Nanobody edits at a site on Thermotogales IMP cyclohydrolase

A helical glutamate of IMP cyclohydrolase from Thermotogales lies against the CDR3 loop of the starting nanobody, which hydrogen-bonds to both its backbone and its side chain. Nearby, lysines, an arginine and exposed glycines of this target face the binder's acidic CDR1 and CDR2 loops.

Target sequence: MNIKRALISVSNKSRIVDFAKKLEEFGVEIISTGGTAKLLEENGIRVKRVSKITGFPEILGGRVKTLHPKIFGAILAKFDNKEHLRDLSENDIVPIDMVVVNLYPFEKVAKETRNEETLIENIDIGGVSLLRAAAKNYRDVVVISDPEDYEKVIRSLEECGDVPLQKRRIFALKAFYRTMKYDAEIHSVLSELFASENF

Starting nanobody: QVQLVESGGGMVQPGGSLRLSCAASGFDFDNYSMSWVRRAPGKGPEWVSVITDDDEYISYADSVEGRFTISRDNAKNTLYLQMNSLKPEDTALYYCARNALHNYNVIEYWGQGTQVTVSS

Predicted starting complex, target first:
């Protein structure tokens, strides 16, 4: 099976426990962090913490969690490139074959507050970066940004032990669409905020 | 709507104990770090403690370290503060607070507070 390792970090935790249990049944190792990791562990799922993989703690009040070469190298390596495989080996980086990330809607933050500091500190960098990295490398990494796609992934694993390239391309497009919409949400909100403050 | 409802305050003698609870609703509690903040009479807010969404980082103000214990139960959407060896200077209105989604050093919402009074 080509899917051996999945990184899971989700804001919307709907159906994530059932999905992770099914992935574990296929022998997929689960990597996670934060409240996602805690939820999965409380439900009897074996989880490897991101900080254990990187050997580096969360810093800057949690503003930096997953932004580390051992995570992004694991996602961005092309498996048909011998130089990339050597880079992974020489730096003790184990590949990540699937990235499951969904983003908290920025518009919901903006409905709760117009305070500039609060708005800024609710901008997601790590999750967005994970989505974009996995989507860029869609030939080697399955990227899931939508809980409605969990069943499609499981069916593909049941039917052929892998996720076919056609589905990987569709999932990559969905991920890029989500990050595009996310940035548009941020831009819209901050444009209104900065205009009202007479910049 | 974000709601944070504190309870468990009251009057206690020096050296006593209290356990504060905070019932959270209107948001995905297990995505957020949470804090306790207190306001003594005639003073501004003082940060007391923070706990991350996964309990992996916990910190206390020097004035309460070793006496207070923060904890959370994500299944019940509840934050706790166990206060032991209480002193008169711990007298304050204690607020449950939600930190920013991506920065546990920033507080963005406050409850109405629960009064703790320590007097002989």
């Amino acid at each position: 099976m080509n899917i051996k390792r999945a990184l899971i970090s989700v804001s919307n935790k709907s159906r994530i426990v059932d999905f992770a249990k099914k992935l574990e049944e296929f022998g997929v190792e689960i990597i996670s962090t934060g409240g996602t990791a805690k939820l999965l562990e409380e439900n009897g799922i074996r989880v490897k913490r991101v900080s254990k993989i990187t050997g580096f703690p969360e810093i800057l009040g949690g503003r930096v969690k997953t932004l580390h070469p051992k995570i992004f190298g694991a996602i961005l390596a092309k498996f048909d490139n011998k130089e990339h495989l050597r880079d992974l080996s020489e730096n003790d980086i184990v590949p990540i074959d699937m990235v499951v990330v969904n983003l908290y809607p920025f518009e919901k933050v903006a409905k709760e507050t117009r305070n500039e500091e609060t708005l800024i500190e609710n901008i997601d960098i790590g999750g967005v970066s994970l989505l974009r990295a996995a989507a860029k490398n869609y030939r080697d990494v399955v990227v899931i940004s939508d809980p409605e796609d969990y069943e499609k992934v499981i069916r593909s694993l049941e039917e052929c032990g892998d996720v076919p390239l056609q589905k990987r391309r569709i999932f990559a497009l969905k991920a890029f669409y989500r990050t595009m919409k996310y940035d548009a949400e941020i831009h819209s909100v901050l444009s209104e905020l900065f205009a009202s403050e007479n910049f | 709507q974000v709601q944070l409802v504190e309870s468990g305050g009251g009057m206690v003698q020096p050296g006593g104990s209290l356990r504060l609870s905070c019932a959270a609703s209107g948001f995905d509690f297990d995505n957020y770090s949470m804090s306790w903040v207190r306001r003594a009479p005639g003073k501004g807010p003082e940060w007391v403690s923070v706990i991350t969404d996964d309990d992996e980082y916990i910190s206390y103000a020097d004035s309460v370290e070793g006496r207070f214990t923060i904890s959370r139960d994500n299944a019940k959407n509840t934050l706790y503060l166990q206060m032991n060896s209480l002193k008169p200077e711990d007298t304050a209105l204690y607020y449950c607070a939600r930190n920013a989604l991506h920065n546990y050093n920033v507080i963005e919402y406050w409850g109405q507070g629960t009064q703790v009074t320590v007097s002989s």

All structures and binding effects are computed by a model, not measured. Numbering is sequential along each chain and follows no antibody scheme. Each design is built on and compared with the reference, the best design so far, and its edits are kept only if it becomes the new reference.

With Y104Q+N105S in CDR3, predicted affinity falls. Binder Q104 keeps the backbone hydrogen bond to target G61 but loses the tyrosine's packing on G62, while position 105 stays marginal. A flat ring may cover these glycines better than a flexible amide.

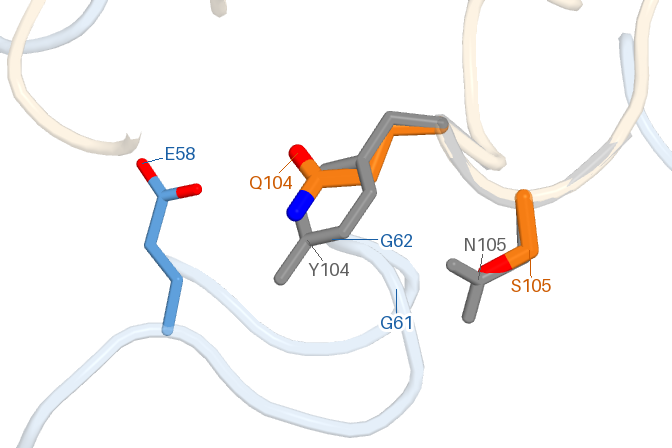
Y104Q+N105S beside target E58, G61 and G62, with old side chains gray, new ones orange and target residues blue. Throughout, dashed lines are the polar contacts of just the one model drawn; only those that persist from model to model count as bonds in the text.

D53T+D54E in CDR2 makes the modelled interaction much weaker. Threonine loses the hydrogen bond to the target G35 backbone, and binder D30 loses its salt bridge to target K13. Glutamate still pairs with target R49, so the trouble may be fitting branched or longer side chains against G34 and G35.

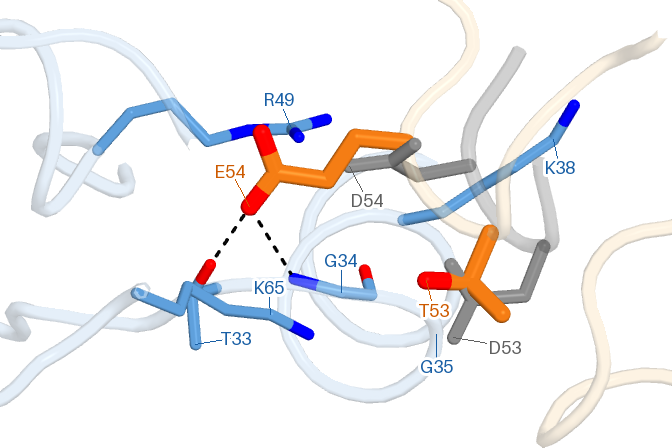
D53T+D54E with target T33, G34, G35 and R49.

V106F+E108A in CDR3 leaves predicted affinity about level. Phenylalanine keeps valine's contacts with target E117 and E121 and adds T118, while alanine gives up a hydrogen bond to target N122. That bond is either dispensable or offset by the added packing.

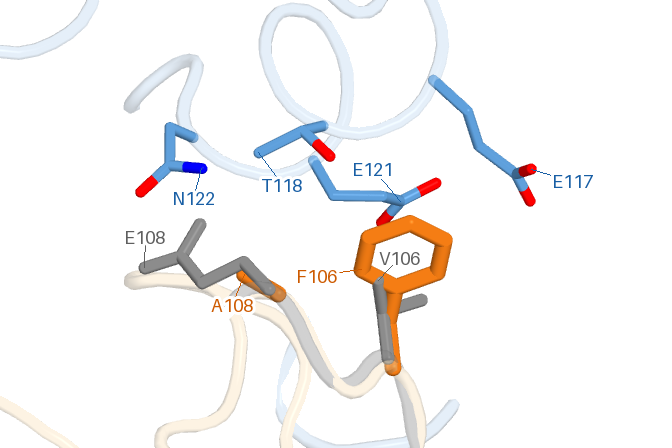
V106F+E108A with target E117, T118, E121 and N122.

N103D+Y104R is predicted to diminish binding. Binder N103 hydrogen-bonds to target E121, whereas aspartate puts a negative charge beside that glutamate. Arginine gains a salt bridge to target E58 but loses contact with G62. Both repulsion and the missing ring may contribute.

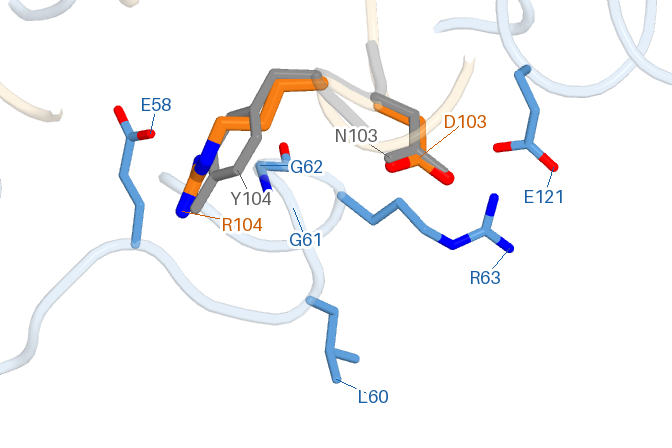
N103D+Y104R with target E58, G62, R63 and E121.

The Y32D+Y109N design is far less likely to bind, by the model. In the reference, binder Y32 in CDR1 grazes target Y104 and N122, and binder Y109 in CDR3 rests on target E112 and bonds to its backbone. The variant cannot be placed reliably, so neither edit can be singled out.

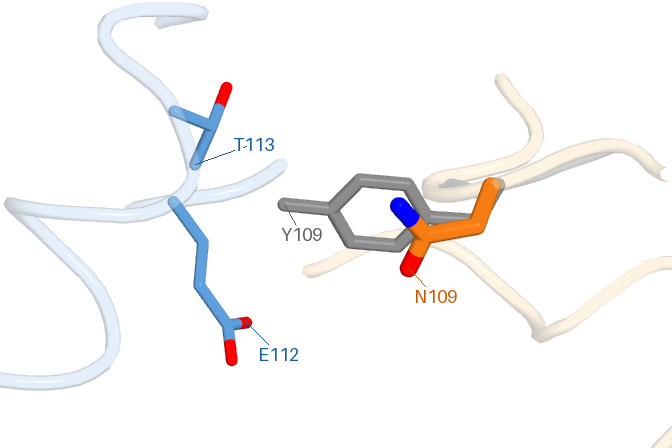
Y109N overlaid on the reference pose, with target E112 and T113.

For D30N+N31D in CDR1, predicted affinity falls. The salt bridge to target K13 passes from binder position 30 to D31 and D28. Position 30 no longer packs against the lysine, and position 31 loses its hydrogen bond to the target S11 backbone, losses that the new charge pairs apparently do not repay.

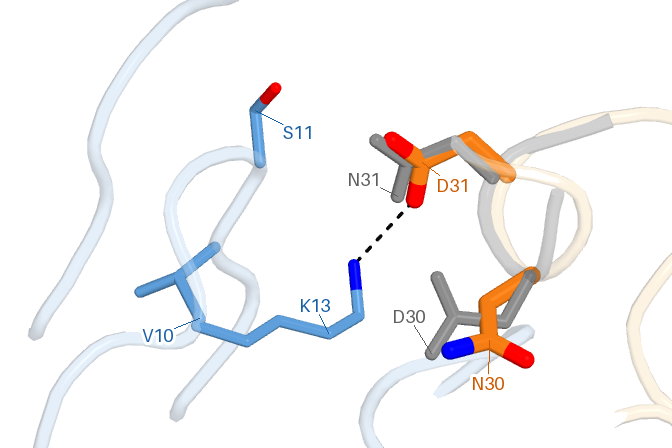
D30N+N31D with target V10, S11 and K13.

D30W+D54L is predicted to diminish binding sharply. Hydrophobic side chains replace the aspartates that pair with target K13 and R49. Losing both pairs may matter, but the model finds no dependable arrangement from which to read new contacts.

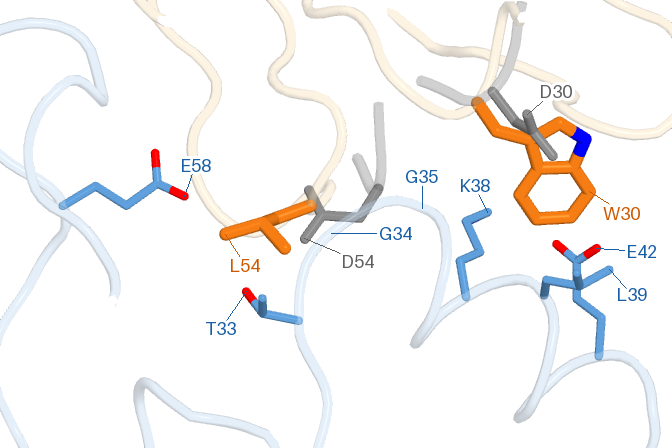
D30W+D54L with target G34, G35, K38, L39 and E42.

The modelled interaction gets weaker with D54L+L101Q. Binder L54 lies against target T33, G34, A37, K38 and R49, but cannot make aspartate's salt bridge to R49 or its bond to the G34 backbone. In CDR3, Q101 keeps leucine's contacts and adds a hydrogen bond to target N122, so position 54 is the likelier cause.

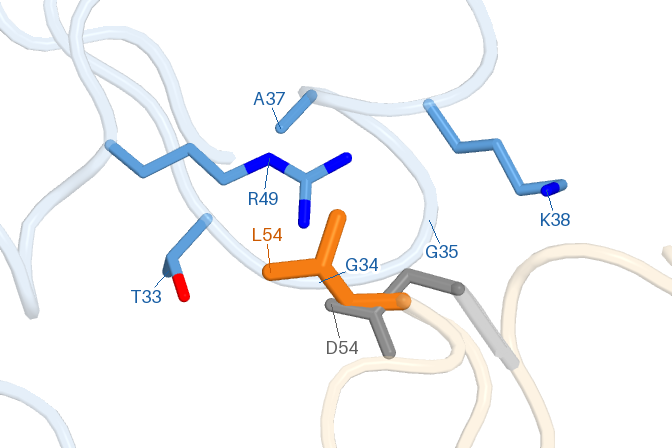
D54L with target T33, G34, A37, K38 and R49.

E56D+E108D has little effect on predicted affinity. The shorter acids lose a CDR2 contact with target R49 and the CDR3 hydrogen bond to target N122, although binder D108 still meets target T118. Neither lost contact appears essential.

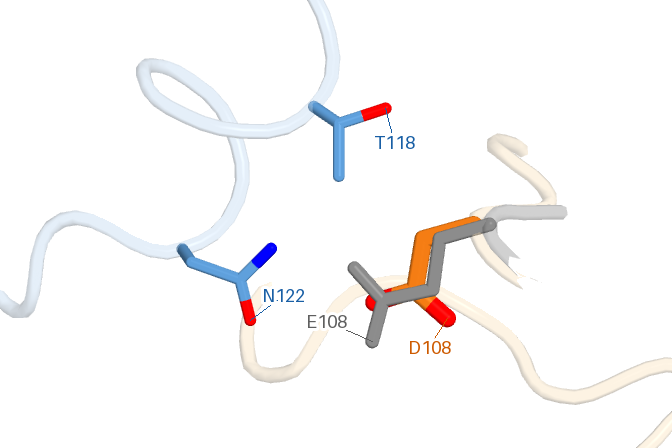
E108D with target T118 and N122.

Predicted affinity falls steeply with D53Y+V106Q. In the reference, binder D53 sits against target G34 and G35, and binder V106 against target E117 and E121. No reliable complex emerges for the variant, though crowding at position 53 would agree with the earlier threonine design.

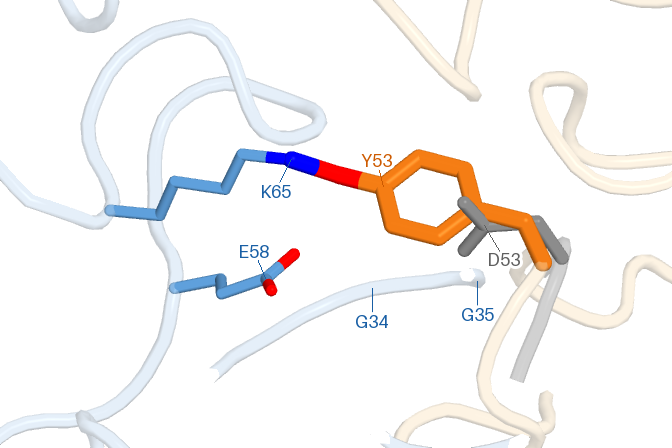
D53Y with target G34, G35, E58 and K65.

D30L+D55I is about as likely to bind as the reference, by the model. The aspartates' salt bridges to target K13 and K38 disappear, but leucine packs against target K13 and L39. Binder D28 and E56 now pair with target K13 and R49, respectively, so neighboring acids may compensate.

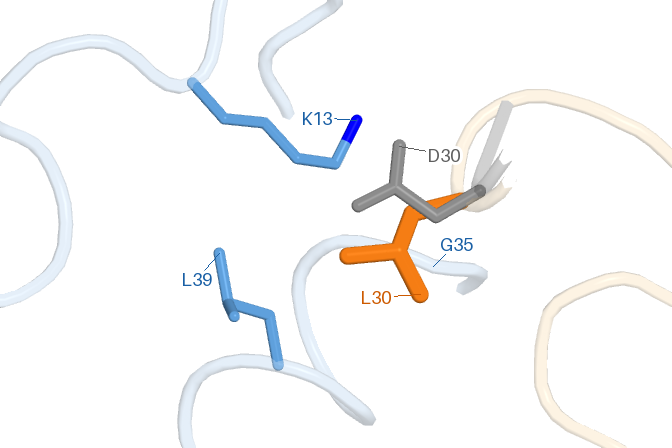
D30L with target K13, G35 and L39.

With D55W+N105E, the modelled interaction holds steady. Tryptophan replaces the salt bridge to target K38 with packing, plausibly along the lysine's hydrocarbon stem, and glutamate makes fuller contact with target G61. Binder position 55 again seems not to need a charge.

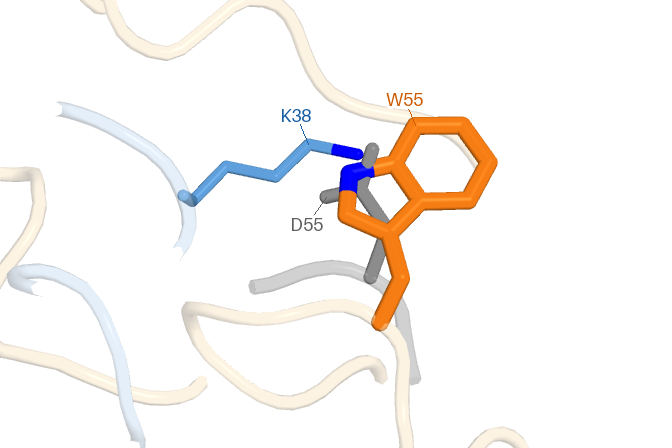
D55W with target K38.

L101P+E108D scarcely changes predicted affinity. Proline, which has no backbone NH, loses leucine's backbone hydrogen bond to target N122 and its contact with target Y104. Binder D108 also lacks the bond to N122, and binder R98 loses its salt bridge to target E112. A new backbone bond between binder H102 and target R63 may offset this.

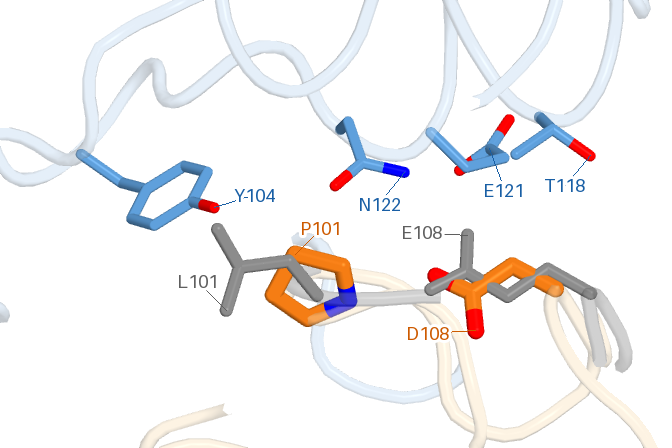
L101P+E108D with target Y104, T118, E121 and N122.

N105Y+E108A is predicted to leave binding much as it is. Tyrosine rests on target G61, which asparagine only brushes, while alanine drops the bond to target N122 and most contact with T118. The repeated tolerance suggests that binder E108 contributes little.

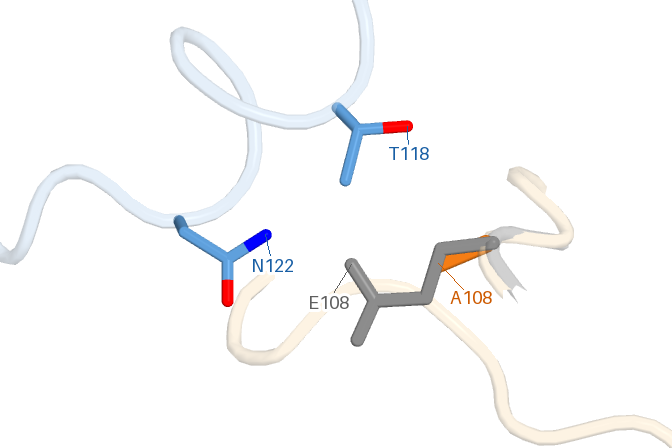
E108A with target T118 and N122.

For Y32F+A100S, predicted affinity is essentially unchanged. Phenylalanine makes firmer contact with target Y104, and serine sits on target E121 as alanine does. Both edits roughly preserve shape, which may be why they are tolerated.

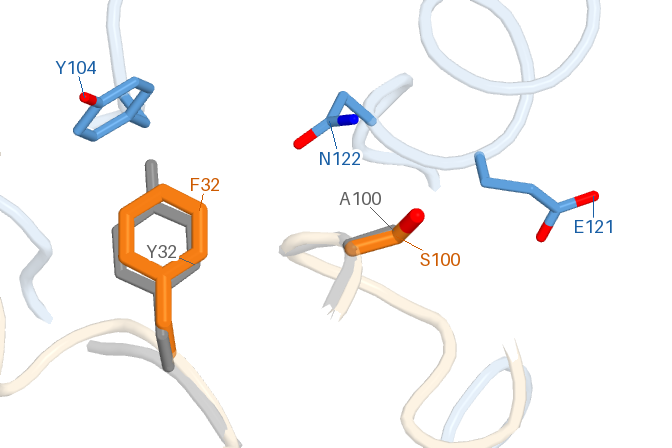
Y32F+A100S with target Y104, E121 and N122.

D30Y+D53G is predicted to boost binding, and this design becomes the reference. Binder Y30 still touches target K13 and extends along the helix over G35, K38, L39 and E42, hydrogen-bonding to E42. Binder D28 takes over the K13 salt bridge, and binder E56 engages target R49 and S51. Glycine gives up aspartate's contacts with target G34 and G35 but may ease the fit of CDR2. The broad tyrosine contact is a plausible source of the gain, although neither edit is tested alone.

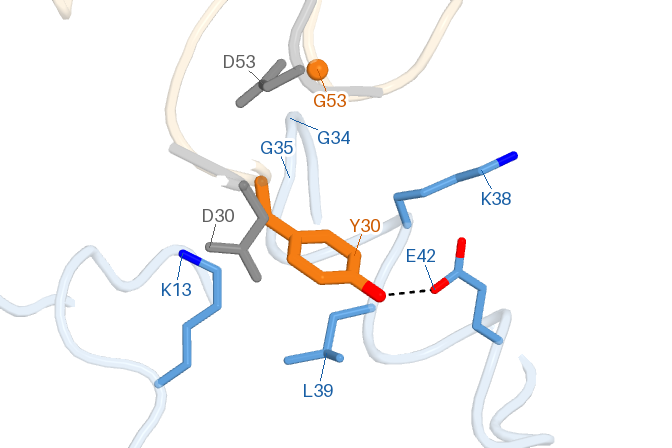
D30Y+D53G with target K13, G34, G35, K38, L39 and E42.

Adding L101F+H102F makes the modelled interaction weaker. Binder F101 leaves target Y104 and N122 for S11, and binder Y104 loses contact with target E58. Binder F102 keeps histidine's contacts along target E121 to D124 and adds a backbone bond to R63. Since the proline design tolerates similar losses at position 101, bulk or the loss of histidine's polarity may be responsible.

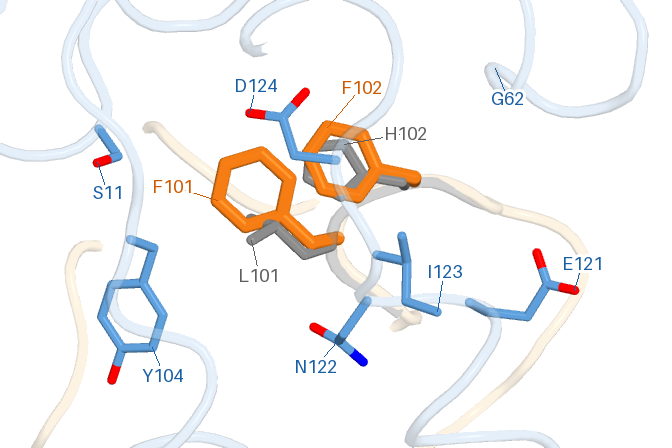
L101F+H102F with target S11, Y104 and E121 to D124.

With N31D+Y109R, predicted affinity rises, and both edits join the reference. Binder D31 trades hydrogen bonds to target S11 and K13 for a salt bridge to K13. Binder R109 forms a salt bridge with target E112, which the tyrosine only skims in the preceding reference. Charge pairing probably helps, but N31D also occurs in an unfavorable design with D30N, so the gain may depend on R109 or on the neighboring Y30.

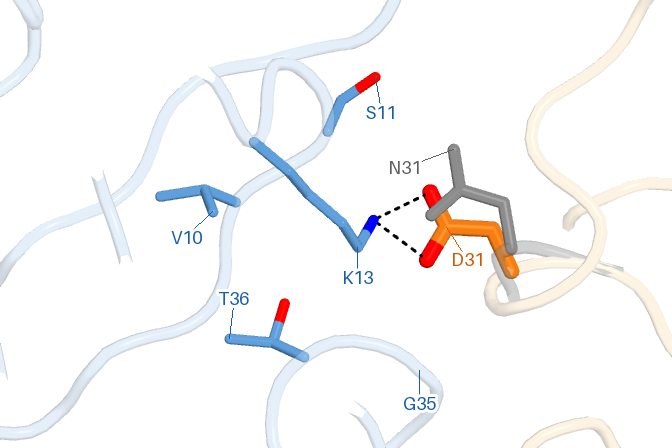
N31D with target V10, S11, K13, G35 and T36.

The best design overall carries D30Y+N31D+D53G+Y109R. Its predicted affinity exceeds that of the starting nanobody, and its interface is modelled with moderate confidence.

Final nanobody: QVQLVESGGGMVQPGGSLRLSCAASGFDFYDYSMSWVRRAPGKGPEWVSVITGDDEYISYADSVEGRFTISRDNAKNTLYLQMNSLKPEDTALYYCARNALHNYNVIERWGQGTQVTVSS

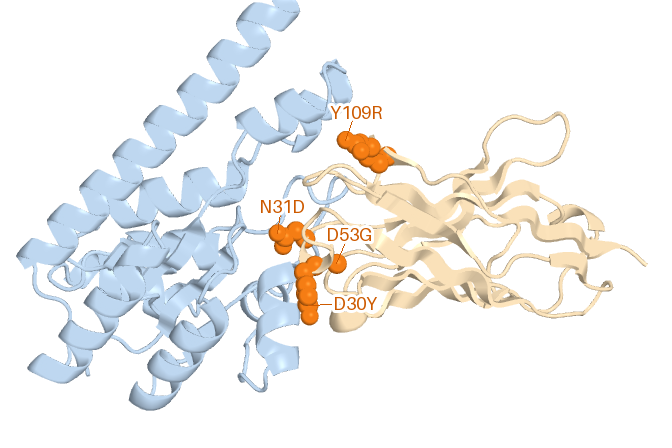
The whole final complex, with the target pale blue, the binder pale orange and side chains that differ from the start as orange spheres.

The predictions favor a binder that matches the target's charges while fitting closely over its glycines. In CDR1, this means tyrosine at 30 along the target helix, with acids at 28 and 31 around target K13. In CDR2, it means glycine at 53 and aspartate at 54, which meets target G34 and R49. In CDR3, the favored design keeps L101, H102 and a neutral N103 around target E121 and N122, and has tyrosine at 104 over target G61 and G62 and arginine at 109 facing target E112. Binder positions 55, 105 and 108 tolerate varied side chains.

The predictions disfavor branched or bulky residues at binder position 53, leucine at 54, an acid at 103, paired phenylalanines at 101 and 102, loss of the ring at 104, and small polar replacements for both tyrosines at 32 and 109. Because every design changes two positions, each of these preferences remains an inference.